User: The target is a bacterial YopX family protein: MRKIIFRAKKTADKEWVLGGYVQAIQTDKETGFNKDTHFVMENNGLANEVDPETVCQYTGLTDKNGRKIFEGDICDFSVFDYNGSDTKYKGVVVYTGSRFMLWKSEKSEYYGSDGGFDLDWVVGQDDEFEIIGNIFYNPELIGD

The starting nanobody, numbered sequentially along its chain, is: EVQLVESGGGLVQAGGSLRLSCVASGITRPPLLMAWYRQPPGNERDWVATIIGGATVYADSVKGRFTVSRDNAKNTLYLQMNSLEPEDTATYYCWDSYRGIWGQGTLVTVSS

In silico complex, binder last:
């Protein structure tokens, strides 16, 4: 069973935190507006409010160096064809609500127009799969 | 459940501007990645722009002319299109990585 771990950036000091993720939805009785608040709970019990755009889930998979692969990681990988020849890619790990995918920044030639490969499948066939950064520290790796 | 609704398309003269919107409903947290694609008449769907974790990436054909942005308070993705050219004519689609879903599209026609 995959260990459930999240990382996210704290709103208070913009530092990263690892732990369990909790979303709290509360309705303000005076205004009727819903308030979404997002937290990451550390092992010591400290709940940290986090920026929801930065919430990244552990995929349960590791790269060639044993590093845990998270949503938002930028990875180098190969896809091997029937003949054993490979095509090299750089992609970003994203969660689709049902599975993890590797998204490429350009049009997808493999799975039509959605631009991605199944992460579990790629890691299973590429022994050299490697995390090279993430979208928060290394945005230049996915843009020009 | 989750729906994406694009709007803001229309007929515009070359050199003009349009702002497209995509409103997402039924989501519980902002998806890490949202994107704009377009399908020119009679052609395959092409990638236009992506916003992911605050970073933006553009296809070469639109770089410098289009700007993608999002407003998480409104669950809305935007595409500001400037200096429009006839080759920008297409149906524009919003895509959300969270469920791998597409909107219904909004037609942009750029006349010379």
């Amino acid at each position: 069973m995959r260990k459930i771990i999240f990382r996210a950036k704290k709103t208070a000091d913009k530092e990263w935190v690892l732990g369990g993720y909790v979303q709290a939805i509360q309705t303000d009785k005076e205004t009727g507006f819903n308030k979404d608040t997002h937290f990451v709970m550390e092992n010591n019990g400290l709940a940290n409010e986090v920026d929801p755009e930065t919430v990244c889930q552990y995929t349960g998979l590791t790269d060639k160096n044993g590093r845990k692969i998270f949503e938002g990681d930028i990875c180098d990988f190969s896809v091997f064809d029937y003949n054993g020849s490979d095509t090299k890619y750089k992609g970003v790990v994203v969660y689709t609500g049902s599975r993890f995918m590797l998204w490429k920044s350009e049009k997808s030639e493999y799975y039509g127009s959605d631009g991605g490969f199944d992460l579990d499948w790629v890691v299973g066939q590429d022994d050299e799969f490697e995390i090279i950064g993430n979208i928060f520290y290394n945005p230049e790796l996915i843009g020009d | 459940e989750v729906q994406l609704v694009e709007s803001g398309g229309g007929l515009v003269q070359a050199g003009g501007s349009l702002r497209l919107s995509c409103v997402a409903s039924g989501i519980t947290r902002p998806p890490l990645l949202m994107a704009w694609y377009r399908q020119p008449p009679g052609n395959e769907r092409d990638w236009v722009a992506t916003i992911i974790g605050g970073a933006t990436v553009y296809a070469d054909s639109v770089k410098g002319r289009f700007t993608v942005s999002r407003d998480n308070a409104k669950n809305t993705l935007y595409l500001q299109m400037n200096s429009l050219e006839p080759e920008d004519t297409a149906t524009y689609y919003c895509w959300d990585s969270y469920r791998g879903i597409w909107g219904q599209g909004t037609l942009v026609t750029v006349s010379s």

All structures and binding outcomes here are predicted, and none are measured.

Is Ile52Asn/Ala55Gly, in CDR2, harmful or helpful?

Expert: Harmful, apparently: predicted binding falls, and no reliable bound structure emerges. In the starting design, Ile52 rests against the target's Val92, Ile135 and Ile142, and Ala55 also meets Ile142. A polar amide and a glycine probably cover this hydrophobic patch poorly, though their effects cannot be separated. The starting design remains the template.

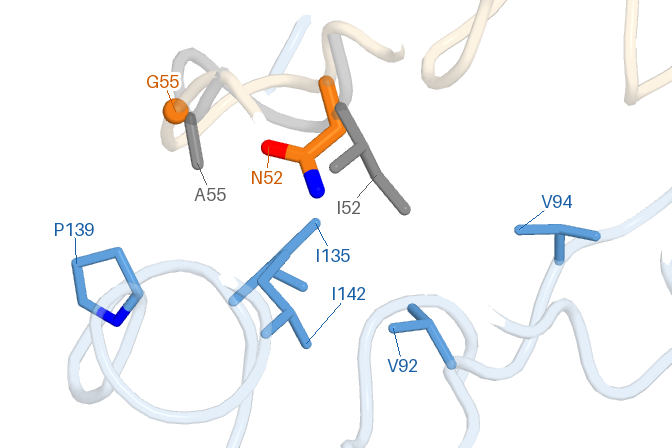
Ile52Asn/Ala55Gly laid onto the template's pose near target Val92, Ile135 and Ile142, with old side chains gray, new ones orange and target residues blue. Only one of the repeated predictions is pictured each time, with dashes for its possible hydrogen bonds; some don't hold up in repeat predictions, and the text doesn't count them.

User: Is Leu33Gly/Ile52Val expected to be affinity-enhancing or affinity-reducing?

Expert: Expected to be reducing, with the pose left uncertain. Leu33, in CDR1, normally lies against the target's Val94 and Trp103. Glycine removes that side chain while valine shortens residue 52, so the pair plausibly leaves gaps over neighboring nonpolar surfaces.

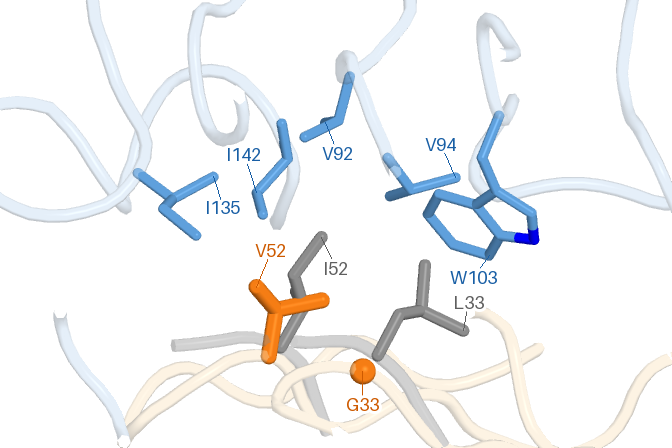
Leu33Gly/Ile52Val laid onto the template's pose near target Val92, Val94, Trp103 and Ile135.

User: Relative to the template, would Leu33Thr/Ile52Tyr be expected to raise or lower binding?

Expert: Lower it, most likely, and again the model cannot place the binder reliably. Threonine offers the target's Val94 and Trp103 less hydrocarbon than leucine does, and tyrosine may be too bulky beside its Val92 and Ile135. Either could be responsible.

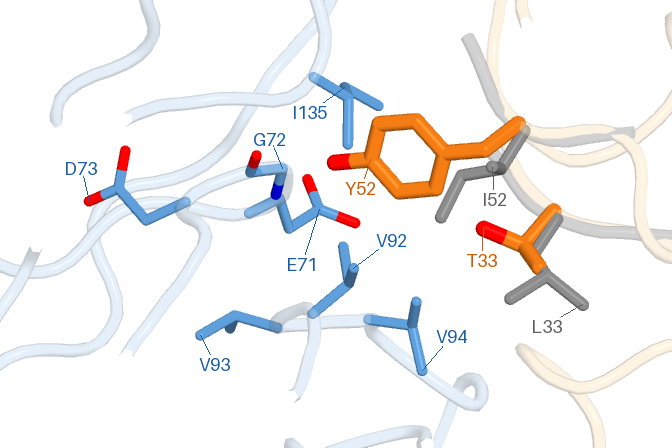
Leu33Thr/Ile52Tyr laid onto the template's pose near target Val92, Val94 and Ile135.

User: Is Ile27Arg, in CDR1, harmful or helpful?

Expert: Helpful, by the prediction, so this becomes the template. Neither isoleucine nor arginine makes a lasting contact with the target, and the binder's Ser97 even loosens against target Val94. The contacts do not explain the gain.

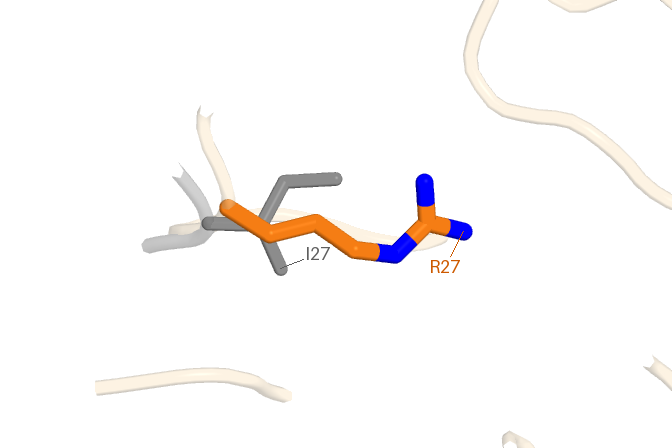
Ile27Arg, with no target residue close enough to be drawn.

User: Is Arg29His/Leu33Ile, both in CDR1, expected to enhance or reduce affinity?

Expert: Expected to reduce it sharply, leaving no dependable pose. Arg29 forms a salt bridge with the target's Glu71 and hydrogen-bonds to the backbone of its Val55. Histidine, shorter and mostly uncharged, is unlikely to do both. Isoleucine also changes the shape facing target Val94 and Trp103, so it may share the blame.

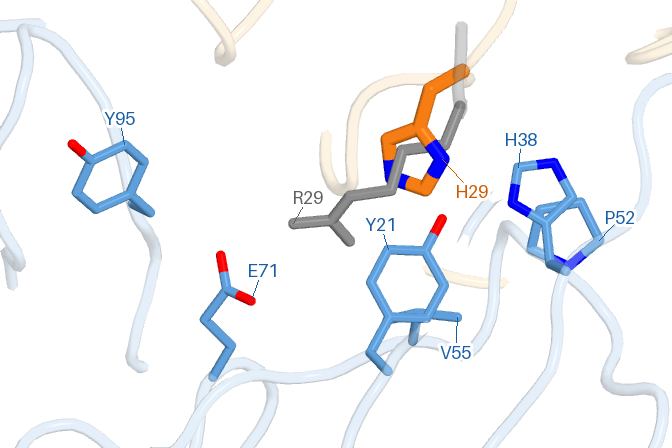
The Arg29His mutation near target Tyr21, Val55 and Glu71.

User: Would Leu32Phe/Gly53Ser be predicted to raise or lower binding?

Expert: Neither; predicted binding is about unchanged, and the template stays. In CDR1, Phe32 keeps leucine's contacts with the target's Glu71 and Ile135 and adds Val55, Cys56 and Phe136. In CDR2, Ser53 only grazes target Ile135 and Phe136. There seems to be room here, but filling it this way brings no predicted benefit.

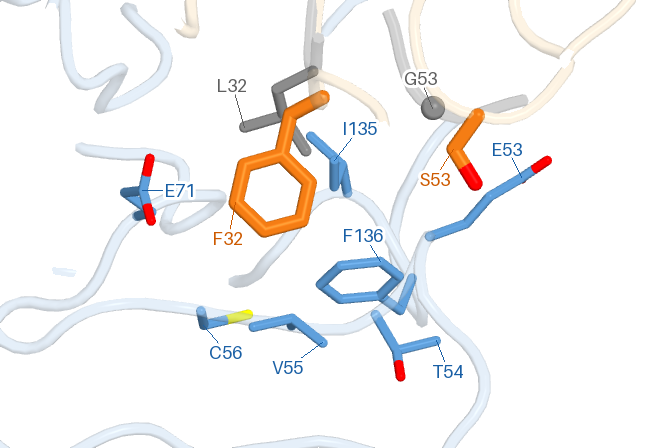
Leu32Phe/Gly53Ser near target Val55, Cys56, Glu71, Ile135 and Phe136.

User: Is Tyr58Arg, in CDR2, harmful or helpful?

Expert: Helpful, the model suggests, and it joins Ile27Arg in the template. Tyrosine has no stable partner, whereas Arg58 makes a salt bridge and a backbone hydrogen bond with Asp144, the target's last residue. The binder's Thr56 gains a backbone-to-backbone hydrogen bond there too, and its framework Lys63 settles against the same aspartate. The positive charge probably helps secure this acidic end of the chain.

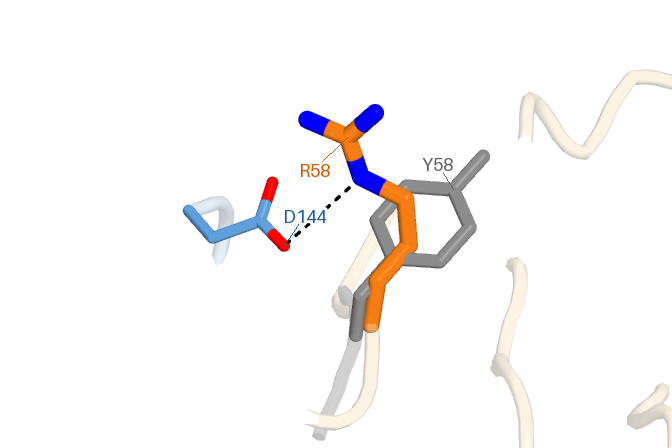
Tyr58Arg beside target Asp144.

User: Is Leu33Arg/Tyr98His expected to be affinity-enhancing or affinity-reducing?

Expert: Expected to be strongly reducing, with no trustworthy bound structure. Arginine brings a charge to where Leu33 meets the target's nonpolar Val94 and Trp103, which is probably costly. In CDR3, histidine replaces the larger ring that lies against target Gly97. This round cannot apportion the loss.

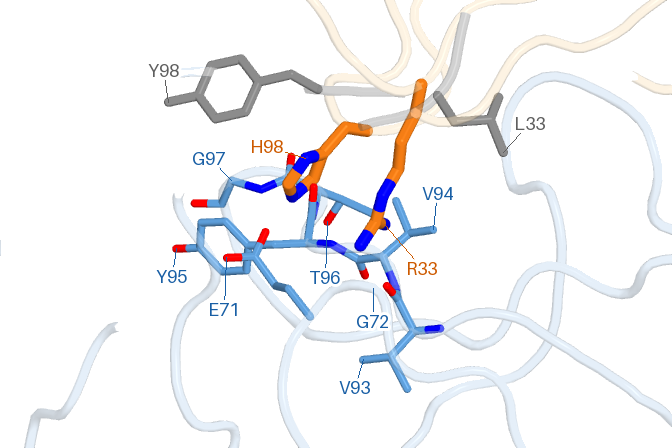
Leu33Arg/Tyr98His laid onto the template's pose near target Val94, Tyr95 and Gly97.

User: Would Thr50Gln/Gly53Leu, both in CDR2, be expected to raise or lower binding?

Expert: Lower it, most likely. Thr50 sits against the target's Trp103, while glutamine merely brushes its Ser105 and Ser108. Leu53 does gain contact with target Ile135 and Phe136, but the binder's Leu32 loses Ile135, and its CDR3 loses contacts with target Thr96 and Gly97. The new packing seems not to repay these losses.

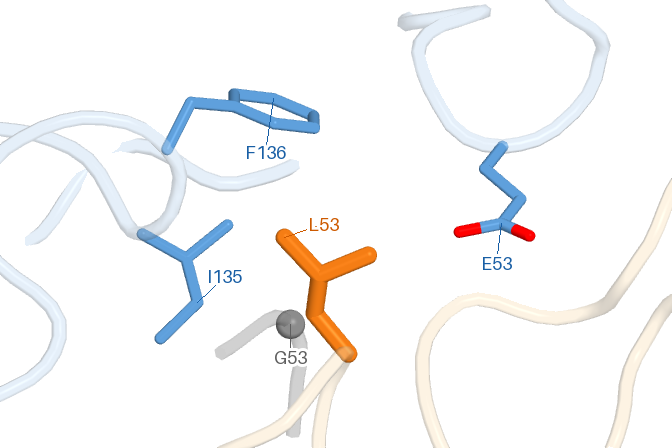
The Gly53Leu mutation near target Glu53, Ile135 and Phe136.

User: Is Gly54Pro harmful or helpful?

Expert: Very harmful, according to the prediction, and the pose becomes uncertain. This CDR2 glycine only skims the target's Ile135 and Pro139, so little direct contact is at stake. Glycine allows backbone angles that proline forbids, and the loop may need that freedom or simply lack room for a side chain.

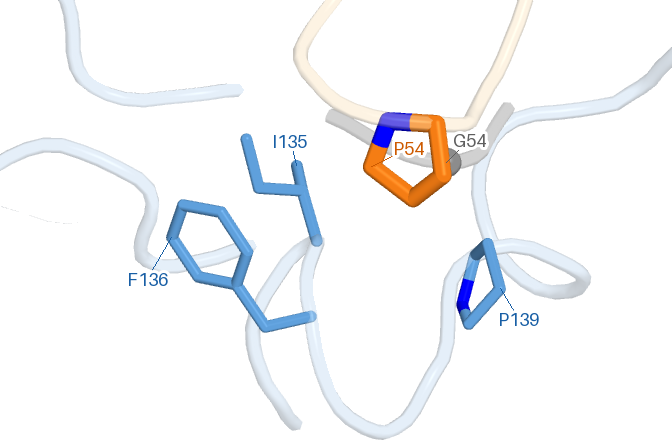
Gly54Pro near target Ile135, Phe136 and Pro139.

User: Is Thr56Lys, in CDR2, expected to enhance or reduce affinity?

Expert: Expected to do neither, so threonine stays. Both residues hydrogen-bond to the target's Asp144 through the backbone, which may be why the side chain matters little. Lysine adds no salt bridge. Contacts with target Ile135, Thr96 and Gly97 fade elsewhere without evident cost, so similar losses in other rounds deserve limited weight.

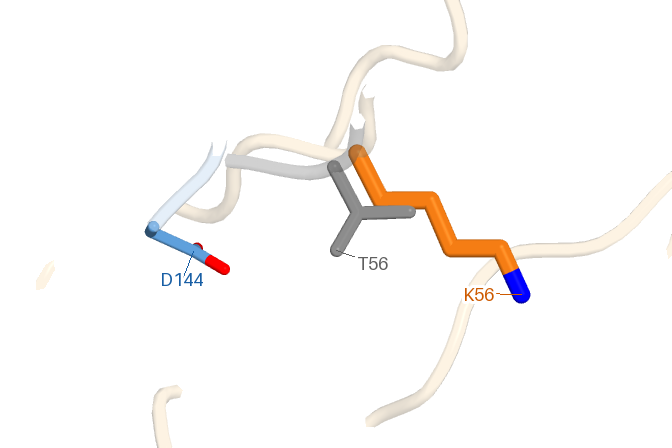
Thr56Lys beside target Asp144.

User: Would Ile52Leu be predicted to raise or lower binding?

Expert: Lower it greatly, most likely, and no convincing pose remains. In this template, Ile52 fits against the target's Val92, Trp103 and Ile135. Leucine has the same size and similar hydrophobicity but branches farther from the backbone. As a lone mutation, it suggests that this site depends on isoleucine's particular shape, consistent with the earlier rounds involving asparagine, valine and tyrosine.

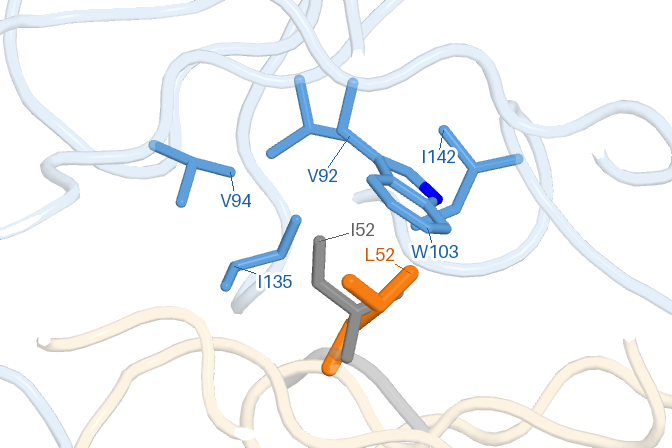
Ile52Leu near target Val92, Trp103 and Ile135.

User: Is Ser97Val, in CDR3, harmful or helpful?

Expert: Harmful, the model indicates. Serine lightly touches the target's Val94, Tyr95 and Thr96, whereas valine holds no consistent contact. The binder's Arg99 also loses its backbone hydrogen bond to target Thr96, and its Leu32 leaves target Ile135. A larger side chain may disturb how the loop sits.

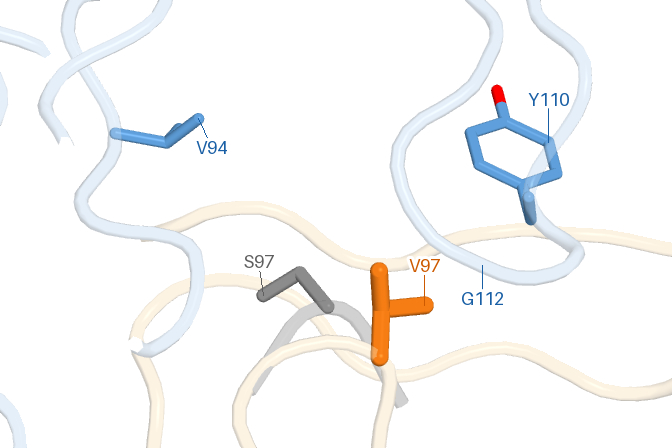
Ser97Val near target Val94, Tyr110 and Gly112.

User: Is Arg99Asn/Gly100Asp, also in CDR3, expected to be affinity-enhancing or affinity-reducing?

Expert: Expected to be enhancing, and both mutations enter the template. Asn99 gives up arginine's backbone hydrogen bond to the target's Thr96, while Asp100 grazes target Thr96 and Gly97, where glycine had no regular contact. The binder's Tyr98 trades packing against Gly97 for a backbone hydrogen bond to it, and Leu32 loses target Ile135. A reseated or more negative loop might explain the gain, but neither mutation can be credited alone.

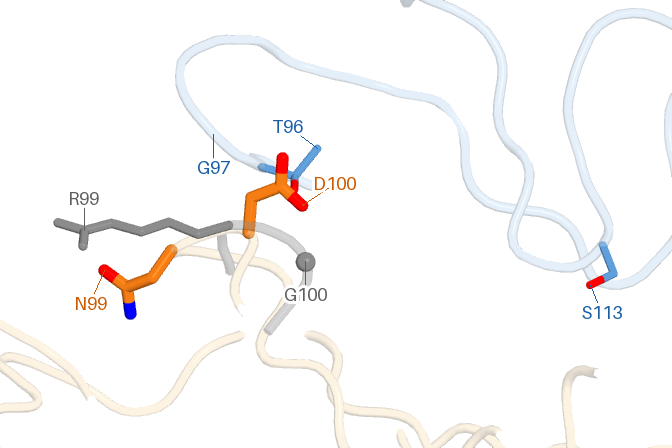
Arg99Asn/Gly100Asp near target Thr96, Gly97 and Ser113.

User: Would Arg29Asn/Gly54Trp be expected to raise or lower binding?

Expert: Lower it substantially, most likely. Asn29 loses the salt bridge to the target's Glu71 and the hydrogen bond to its Val55, only brushing Tyr21, Gln23 and His38. Trp54 reaches target Lys9, Thr54 and Phe136 and hydrogen-bonds to Glu53, while the binder's Trp47 gains target Trp103. These additions apparently cannot offset losing the arginine, the glycine or both.

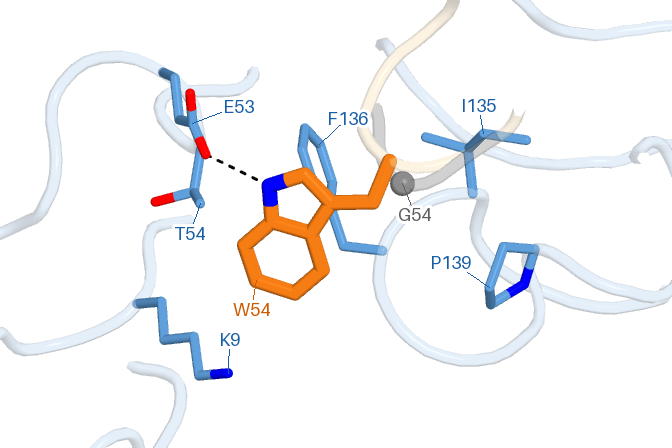
The Gly54Trp mutation near target Lys9, Glu53, Thr54 and Phe136.

User: Is Asp100Arg harmful or helpful?

Expert: Very harmful in the prediction, with no settled pose. Asp100 makes only slight contact with the target's Thr96 and Gly97, so lost contacts explain little. A long, positive side chain might crowd that loop or be repelled by the target's own Arg99 nearby.

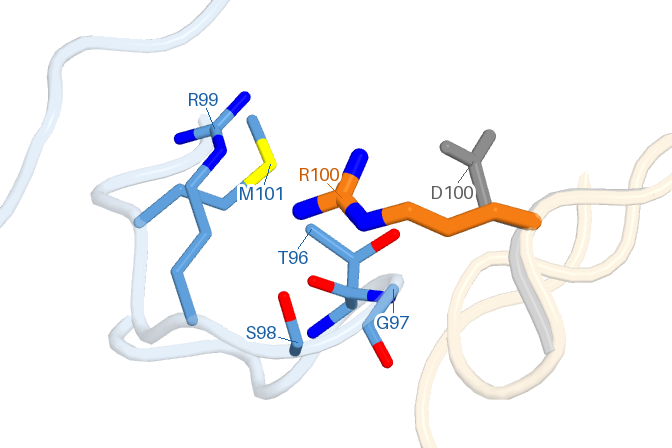
Asp100Arg laid onto the template's pose near target Thr96, Gly97 and Arg99.

User: Is Ser97Met expected to enhance or reduce affinity?

Expert: Expected to reduce it. Methionine presses against the target's Val94 and Thr96, which serine only skims, but the binder's Leu33 loses its contact with Val94. As with valine, a larger hydrophobic residue here seems to unsettle its neighbors.

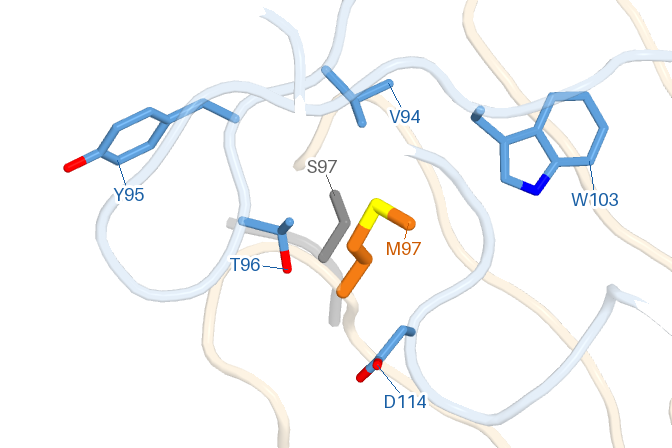
Ser97Met near target Val94, Thr96 and Trp103.

User: Which design comes out best overall?

Expert: The one carrying Ile27Arg/Tyr58Arg/Arg99Asn/Gly100Asp. It is predicted to bind far better than the starting design, although its modelled interface is only moderately certain. Its sequence is: EVQLVESGGGLVQAGGSLRLSCVASGRTRPPLLMAWYRQPPGNERDWVATIIGGATVRADSVKGRFTVSRDNAKNTLYLQMNSLEPEDTATYYCWDSYNDIWGQGTLVTVSS

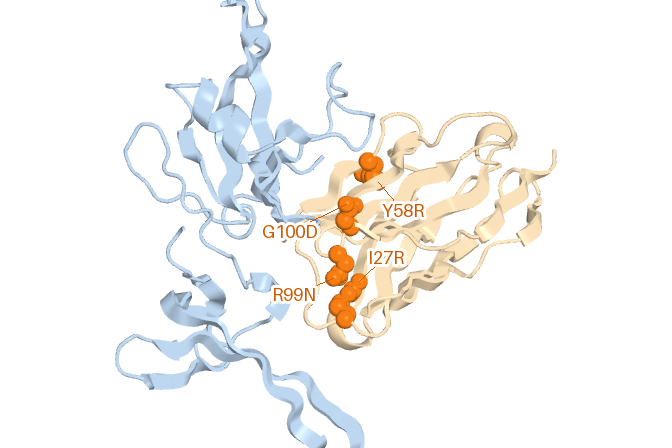
The whole final complex, with the target pale blue, the binder pale orange and side chains that differ from the start as orange spheres.

User: What does this target want from a binder?

Expert: The predictions favor a closely fitted nonpolar center. The binder's Ile52 covers target Val92 and Ile135, Leu33 and Thr50 meet Trp103, and Ala55 lies against Ile135, Pro139 and Ile142. The evidence is clearest for Ile52, since the others change only in pairs.

Around that center, they favor arginines facing acidic residues: Arg58 at target Asp144 and, judging from paired mutations, Arg29 at target Glu71. In CDR3, they favor a small Ser97, Tyr98 against target Tyr95 and Gly97, and the Asn99/Asp100 pair. Arg27 also helps, for unclear reasons.

Binder positions 32 and 56 appear to tolerate some change. The predictions disfavor reshaping residue 52, replacing Gly54, putting larger hydrophobic residues at 97 and placing arginine at 100. Extra contacts alone do not reliably improve predicted binding.